# Side-chain mutations in a minibinder against a VanZ family protein

The binder covers a largely helical surface of a VanZ family protein from Jeotgalibaca porci, where aromatic and aliphatic side chains lie beside serines, histidines and a few charged residues. The binder has 76 residues and meets this surface with two helices and a C-terminal loop.

Target sequence: MALKNKWFTWGGVVAWMGLIFSFSAQPGSDSGALSGSIVESLLQMWHALFPAVSLEADTLHFIIRKGAHFTVYFILGLLVAHALSKSLQIDKKHVLVTIVICCLYAVSDELHQAYVPNRGPSAWDVLLDTTGSAVGTFIYAWVKRK

Starting binder sequence: SPHAHHAAKNFLDFVTNIIKTILNIKEIIRLSKEIKALEDSGSGDEAKLRRLKRERRIAIIKALIATAKVAAAFYQ

Modelled complex:
């Protein structure tokens, strides 16, 4: 009931940002065994269902990894847009502010990766992450416009 | 074999969390429709409205947790 206050919604934003940071703090070599076993299982299913369509394990891994980036920043965009809508009575400005916040976080996350072993920063990932957040923000605004 | 158990567990966990994400998103949508219908009806059943909103918040949290577990495997 009263838990719709501003602190609860911003708490969710901070928690999600912390989660993203924890994913980025892992060395690039540590995820390969887990994700590799999952990709191999998915690839076996793909070839069973679509034997005439070749799909490489590296391609599938790349697609899913980029999908994960998009998804977590899509959610961040939803959470920030929601938090701003509860904190401010501003029509269109919270859409722009949301995208800016998410973009700055994506940049900071990418810069952090420069200090993580076996990871390199990528401007392409910042673009992908910002795009995901923008899509989430626009969907939130669309659903809320009545 | 312990190696086979680890691989099977990893795949089952991944699939389980995808299913949890999907089911909780469906629940969020269902509850949102029910909440809107109750609000539009003007019935004034405040206790039911509070219960539905609490259930929707729980489904949102569950969907976020399940999504995070899926993403953790691949974000690196």
């Amino acid at each position: 009931m009263a838990l719709k206050n501003k602190w609860f919604t911003w708490g969710g934003v901070v928690a999600w940002m912390g989660l993203i940071f924890s994913f980025s703090a892992q060395p690039g070599s540590d995820s390969g065994a887990l994700s590799g076993s999952i990709v191999e299982s998915l690839l076996q299913m793909w070839h069973a269902l679509f034997p005439a369509v070749s799909l490489e394990a590296d391609t599938l891994h790349f697609i899913i990894r980029k999908g994960a980036h998009f998804t977590v920043y899509f959610i961040l965009g939803l959470l920030v847009a929601h938090a701003l809508s509860k904190s401010l009575q501003i029509d269109k400005k919270h859409v722009l502010v949301t995208i800016v916040i998410c973009c700055l976080y994506a940049v900071s996350d990418e810069l952090h990766q420069a200090y993580v072993p076996n990871r390199g920063p990528s401007a392409w990932d910042v673009l992908l992450d910002t795009t995901g957040s923008a899509v989430g923000t626009f969907i939130y605004a669309w659903v809320k416009r009545k | 074999s312990p190696h086979a158990h680890h691989a099977a567990k990893n795949f089952l966990d991944f699939v389980t969390n995808i299913i949890k994400t999907i089911l909780n998103i469906k629940e969020i949508i269902r509850l949102s429709k029910e909440i809107k219908a109750l609000e539009d009806s003007g019935s004034g059943d405040e206790a039911k409205l509070r219960r539905l909103k609490r259930e929707r918040r729980i489904a949102i949290i569950k969907a976020l947790i399940a999504t995070a577990k899926v993403a953790a495997a691949f974000y690196q």

All structures and binding outcomes here are computational predictions and have not been measured. Mutations always refer to the binder, and each candidate is built from and compared with the current lead, initially the starting design.

## 1. F11L and K62G

Binder Phe11, in the first helix, rests against target Ser41 and Met45, while Lys62, in the second, has no persistent target contact. The candidate ranks about level with the current lead, and neither mutation is kept. Leu11 touches target Ser41 and Leu42, and Gly62 stays off the interface. An aliphatic side chain seems able to replace the ring here.

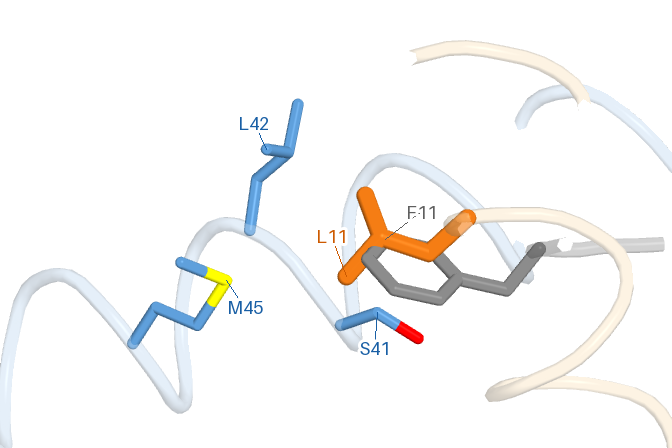
F11L beside target Ser41, Leu42 and Met45, with the old side chain gray, the new one orange and target residues blue. Here and below, any dashes link polar atoms that lie close in one sampled model; only those that persist from model to model count as bonds in the text.

## 2. A73N and Y75T

In the binder's loop, Ala73 touches target Leu34. Tyr75 contacts target Phe23, Ser24, His69 and Val72, and hydrogen-bonds to Asp109 and, through backbone, to Arg119. The calculation strongly disfavors the pair. No reliable pose emerges, but threonine probably cannot span the tyrosine's site, and asparagine may be too polar beside a leucine.

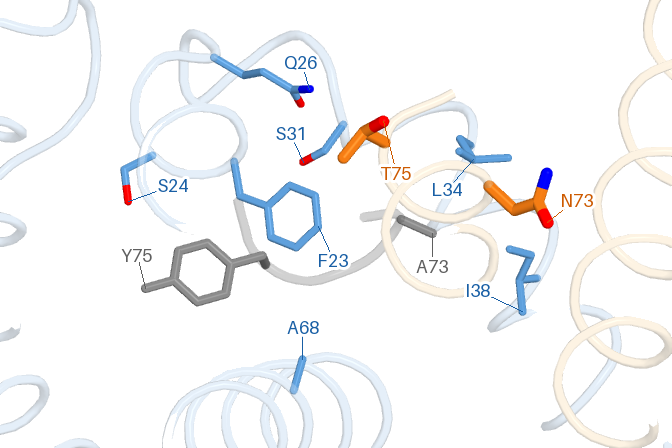
A73N and Y75T, overlaid on the lead's pose, with target Phe23, Ser24 and Leu34.

## 3. L64K

Binder Leu64, in the second helix, lies against target Trp16 and Ile75. With lysine, the modelled interaction gets much weaker. The binder's placement becomes uncertain, plausibly because a charged group is costly to bury on this nonpolar patch.

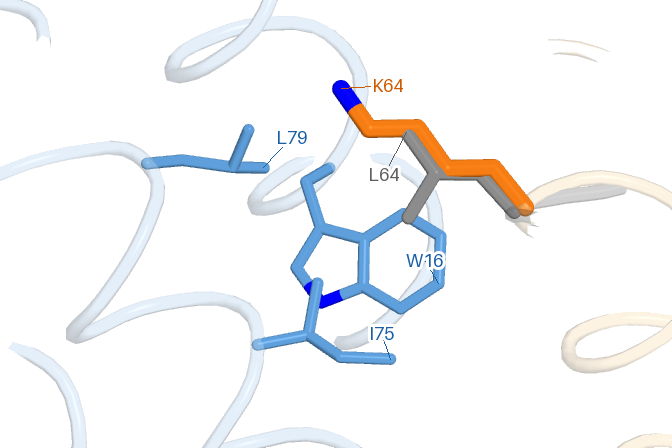
L64K, overlaid on the lead's pose, with target Trp16, Ile75 and Leu79.

## 4. F11W

This mutation enlarges binder Phe11, the ring next to target Ser41 and Met45. The candidate ranks lower and has no dependable pose. Since leucine appears tolerated, the indole may simply be too bulky for this position.

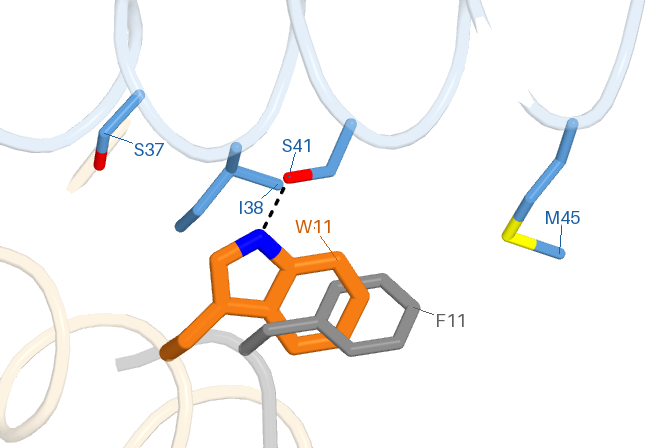
F11W with target Ser37, Ile38, Ser41 and Met45.

## 5. L64F and T67G

Binder Leu64 and Thr67, a helical turn apart, both touch target Ile75, and Leu64 also meets Trp16. Replacing them is heavily disfavored by the calculation, and the new contacts cannot be assigned. Phenylalanine may fit the leucine's space poorly, while glycine removes a side chain and tends to loosen helices. Either could be responsible.

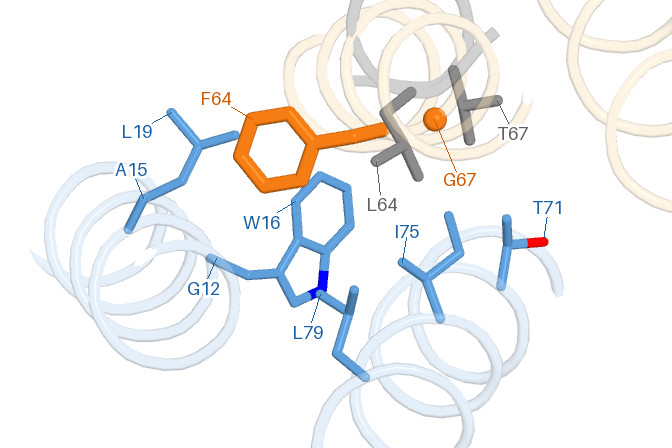
L64F and T67G with target Trp16, Leu19, Thr71 and Ile75.

## 6. F14I and R57F

Binder Phe14, in the first helix, covers target Ile38 and Leu42, and Arg57, in the second, leans on target Phe8. The candidate ranks far lower, with no trustworthy pose. Isoleucine may lack the reach of the ring at 14, although the rigid phenylalanine at 57 could also contribute.

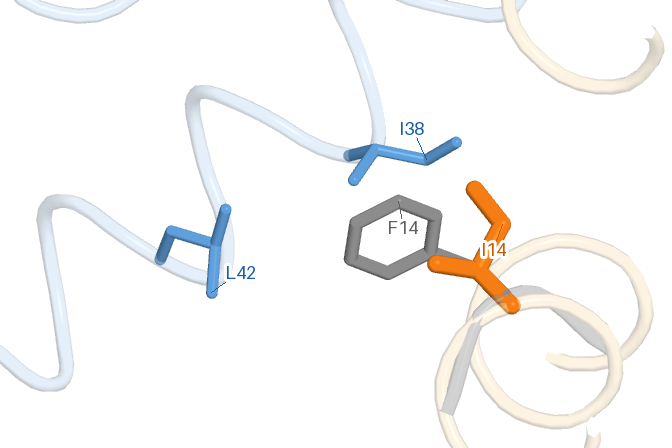
F14I, overlaid on the lead's pose, with target Ile38 and Leu42.

## 7. A68G and Y75F

Binder Ala68 sits in the second helix against target Trp16 and Leu19, and Tyr75 is the loop residue that reaches target Asp109. Predicted binding weakens sharply, and the pose is unresolved. The mutations remove only a methyl and a hydroxyl, so close helical packing, the tyrosine's hydrogen bonding or both probably matter.

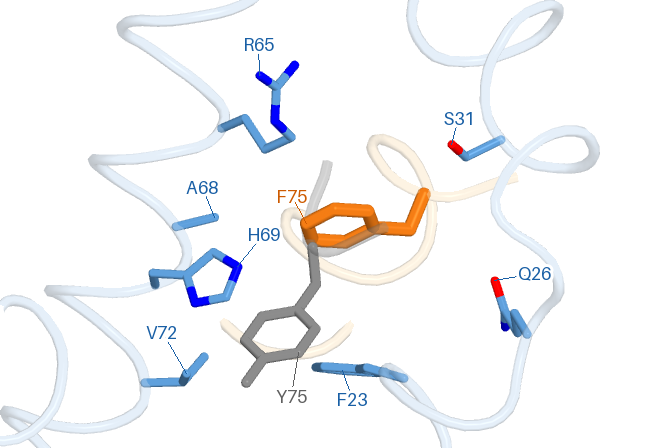
Y75F, overlaid on the lead's pose, with target Phe23, Ala68, His69 and Val72.

## 8. F14Q and Y75W

Binder Phe14 contacts target Ile38 and Leu42, while Tyr75 lies among target Phe23, His69 and Val72. The calculation disfavors this combination and yields no clear binding arrangement. Glutamine would bring an amide to an aliphatic surface, and tryptophan lacks the phenolic hydroxyl, but their effects cannot be separated.

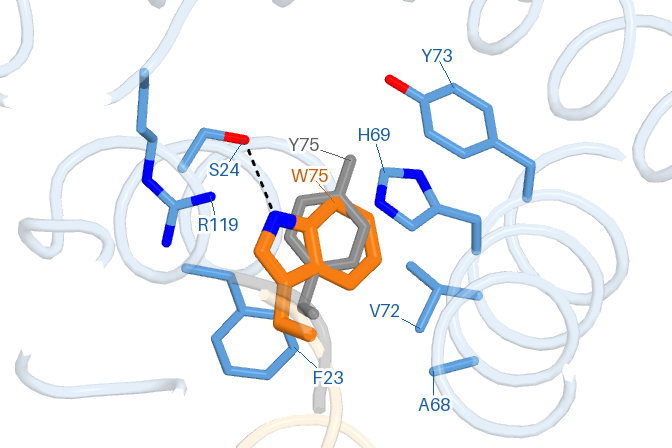
Y75W with target Phe23, Ser24, His69, Val72 and Arg119.

## 9. F14I and Y75H

The same binder rings change here: Phe14 over target Ile38 and Leu42, and Tyr75 by target Phe23 and Asp109. The modelled interaction gets far weaker, and the binder is not placed reliably. Both replacements are smaller and may leave gaps, and histidine may fall short of the tyrosine's polar partners.

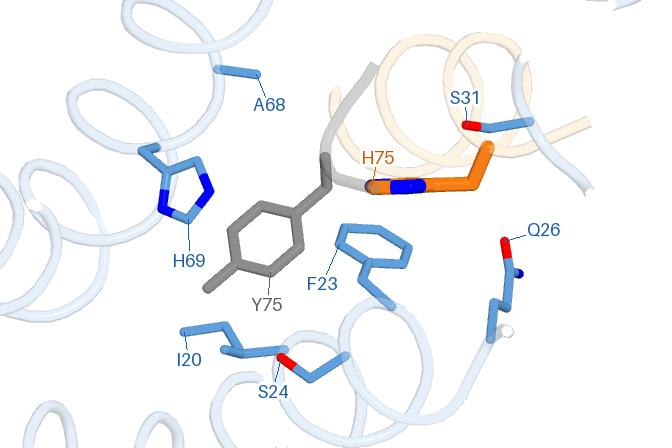
Y75H, overlaid on the lead's pose, with target Phe23, Ser24 and His69.

## 10. F11L and Y75H

Binder Phe11 borders target Ser41 and Met45, and Tyr75 provides the hydrogen bond to target Asp109. This candidate ranks far below the current lead and has no settled pose. Because F11L appeared harmless in candidate 1, the histidine is the likelier cause.

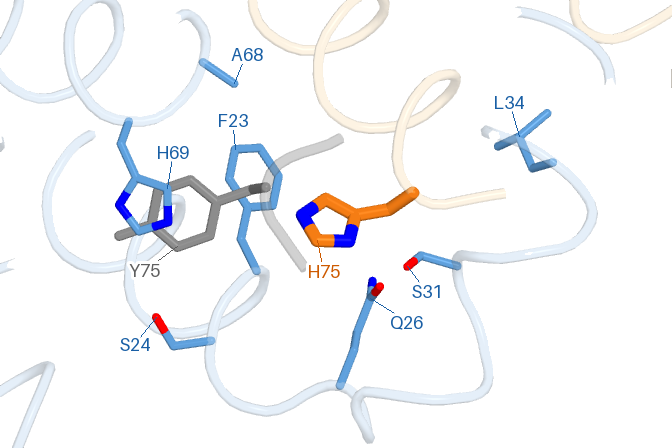
Y75H, overlaid on the lead's pose, with target Phe23, Ser24, Ala68 and His69.

## 11. F74I

Binder Phe74, in the loop, touches target Ser35, Ile38, Val39, His61 and Ile64. Isoleucine is strongly disfavored by the calculation. It keeps the position nonpolar but changes its shape, and without a dependable pose the cause remains unclear.

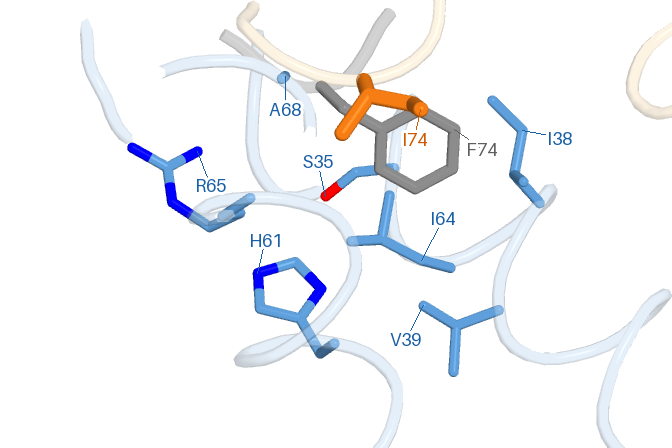
F74I with target Ser35, Ile38, Val39, His61 and Ile64.

## 12. R57M and F74V

Binder Arg57 contacts target Phe8, and Phe74 fills the site lined by target Ile38, Val39 and Ile64. The candidate ranks higher and becomes the current lead.

Met57 still meets target Phe8, now with an uncharged chain that may suit the ring better. Val74 retains only target Ile64. Nearby, binder Tyr75 gains target Ala68 but loses Ser24 and the backbone bond to Arg119, while binder Gln76 forms a backbone hydrogen bond with target Ser31. The loop seems to reseat itself. Neither mutation can be credited alone, and the contacts do not explain why valine is accepted here when isoleucine was not.

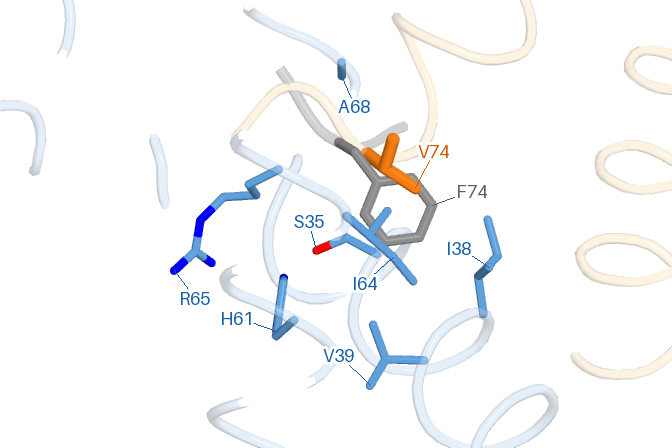
F74V with target Ser35, Ile38, Val39, His61 and Ile64.

## 13. N10T and A71Y

In the current lead, binder Asn10 of the first helix touches target Leu34 and hydrogen-bonds to Ser37, and Ala71 of the second touches target Phe23. The modelled interaction gets much weaker, leaving the pose in doubt. Threonine may be too short to keep the hydrogen bond, and tyrosine may crowd a space that holds a methyl.

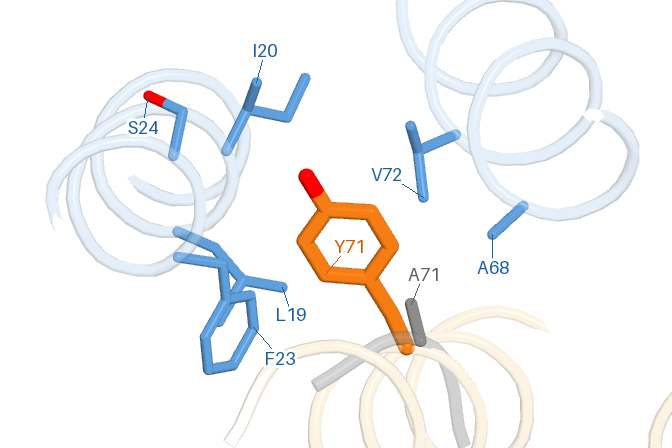
A71Y with target Leu19, Ile20, Phe23 and Val72.

## 14. V74A

This mutation trims binder Val74, which rests on target Ile64. The candidate falls far down the ranking and lacks a credible pose. Alanine probably leaves too little nonpolar contact to seat the loop. Given the isoleucine result, exact fit and context seem to matter more than size alone.

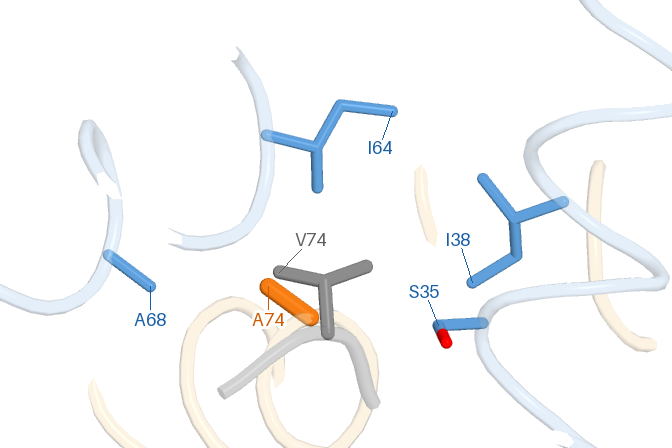
V74A with target Ser35, Ile38, Ile64 and Ala68.

## 15. F14W

Binder Phe14 contacts only target Ile38 in the current lead. Tryptophan is favored by the calculation and is carried forward. Trp14 spans target Ile38 and Leu42, although binder Ala71 loses touch with target Phe23. The broader ring probably covers this aliphatic patch more fully, consistent with the lower ranks of candidates carrying isoleucine or glutamine here.

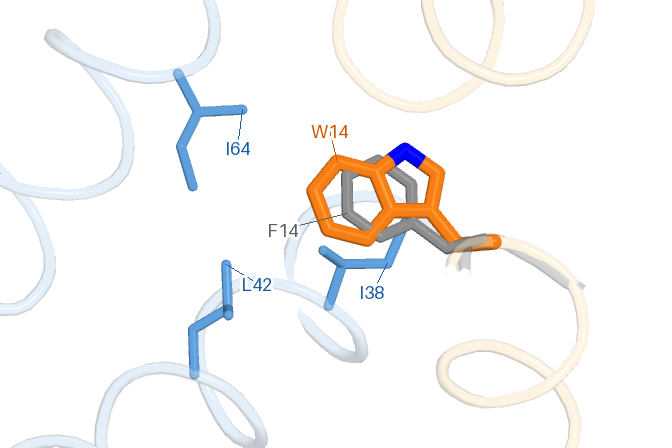
F14W with target Ile38, Leu42 and Ile64.

## 16. F11H and Y75W

Binder Phe11 now touches target Ser41, Leu42 and Met45. Tyr75 contacts target Phe23, Ala68, His69 and Val72 and hydrogen-bonds to His69. The candidate ranks far lower.

His11 hydrogen-bonds to target Ser37 and Ser41 and touches Ile38, but gives up Leu42 and Met45, and binder Asn10 loses its own bond to target Ser37. Trp75 keeps the tyrosine's packing partners without its hydrogen bonds. Binder Ala71 and Gln76 gain contacts with target Phe23 and Arg65, respectively. The new interactions apparently do not repay the lost nonpolar contact and hydrogen bonds.

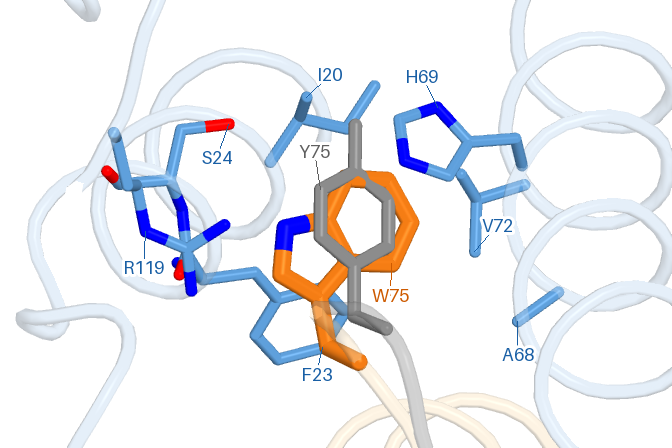
Y75W with target Phe23, Ala68, His69 and Val72.

## 17. F11L and A73P

Binder Phe11 lies against target Ser41, Leu42 and Met45, and Ala73 against target Leu34. The modelled interaction gets stronger, and both mutations are kept.

Leu11 retains target Ser41 and Leu42, while Pro73 contacts both Leu34 and Ile38. Binder Val74 loses a contact with target Ile38, but binder Trp14 gains target Ile64, Tyr75 regains target Ser24, and Ala7 makes a backbone hydrogen bond with target Ser41. Proline may add nonpolar surface while stiffening the loop. The level result of candidate 1 hints that proline drives the gain, but it is never tested alone.

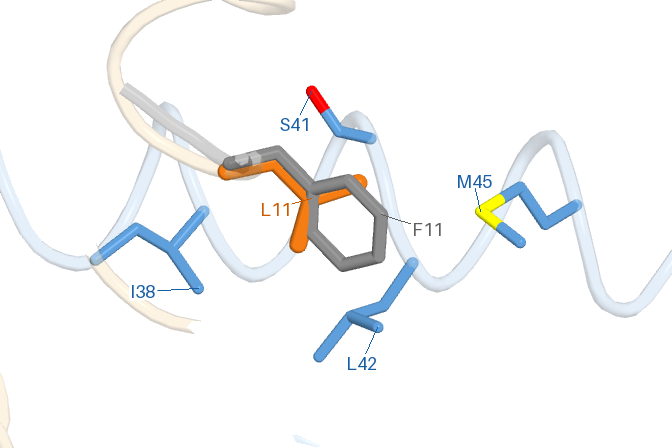
F11L with target Ile38, Ser41, Leu42 and Met45.

## What the predictions favor on this target

Candidate 17 is the best design overall. It carries F11L, F14W, R57M, A73P and F74V, ranks far above the starting design and has a confidently predicted interface.

Final binder sequence: SPHAHHAAKNLLDWVTNIIKTILNIKEIIRLSKEIKALEDSGSGDEAKLRRLKRERMIAIIKALIATAKVAAPVYQ

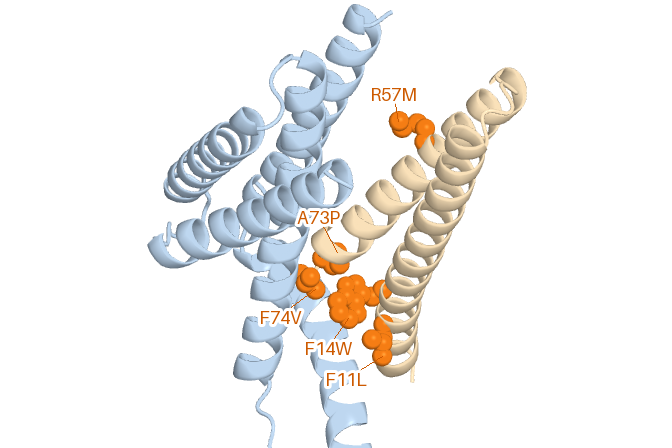
The final complex, with the target pale blue, the binder pale orange and side chains that differ from the start as orange spheres.

On the binder's first helix, the predictions favor tryptophan at 14, covering target Ile38, Leu42 and Ile64, and leucine or phenylalanine at 11. Binder Asn10 supplies a hydrogen bond to target Ser37. On the second helix, binder Met57 meets target Phe8, while Leu64, Thr67, Ala68 and Ala72 fit along target Trp16, Leu19, Phe23 and Ile75.

In the loop, the calculation favors proline at 73 against target Leu34 and Ile38, and valine at 74 against target Ile64, with Met57 present. Binder Tyr75 combines packing on target Phe23 and Val72 with hydrogen bonds to His69 and Asp109. Every candidate that replaces it ranks lower, though each carries another mutation. Binder Gln76 adds hydrogen bonds to target Arg119 and the Ser24 backbone.

Single mutations argue against lysine at binder position 64, tryptophan at 11, and isoleucine or alanine at 74. Paired mutations, less decisively, argue against glycine at 67 or 68, a large ring at 71, histidine at 11, and smaller or polar residues at 14.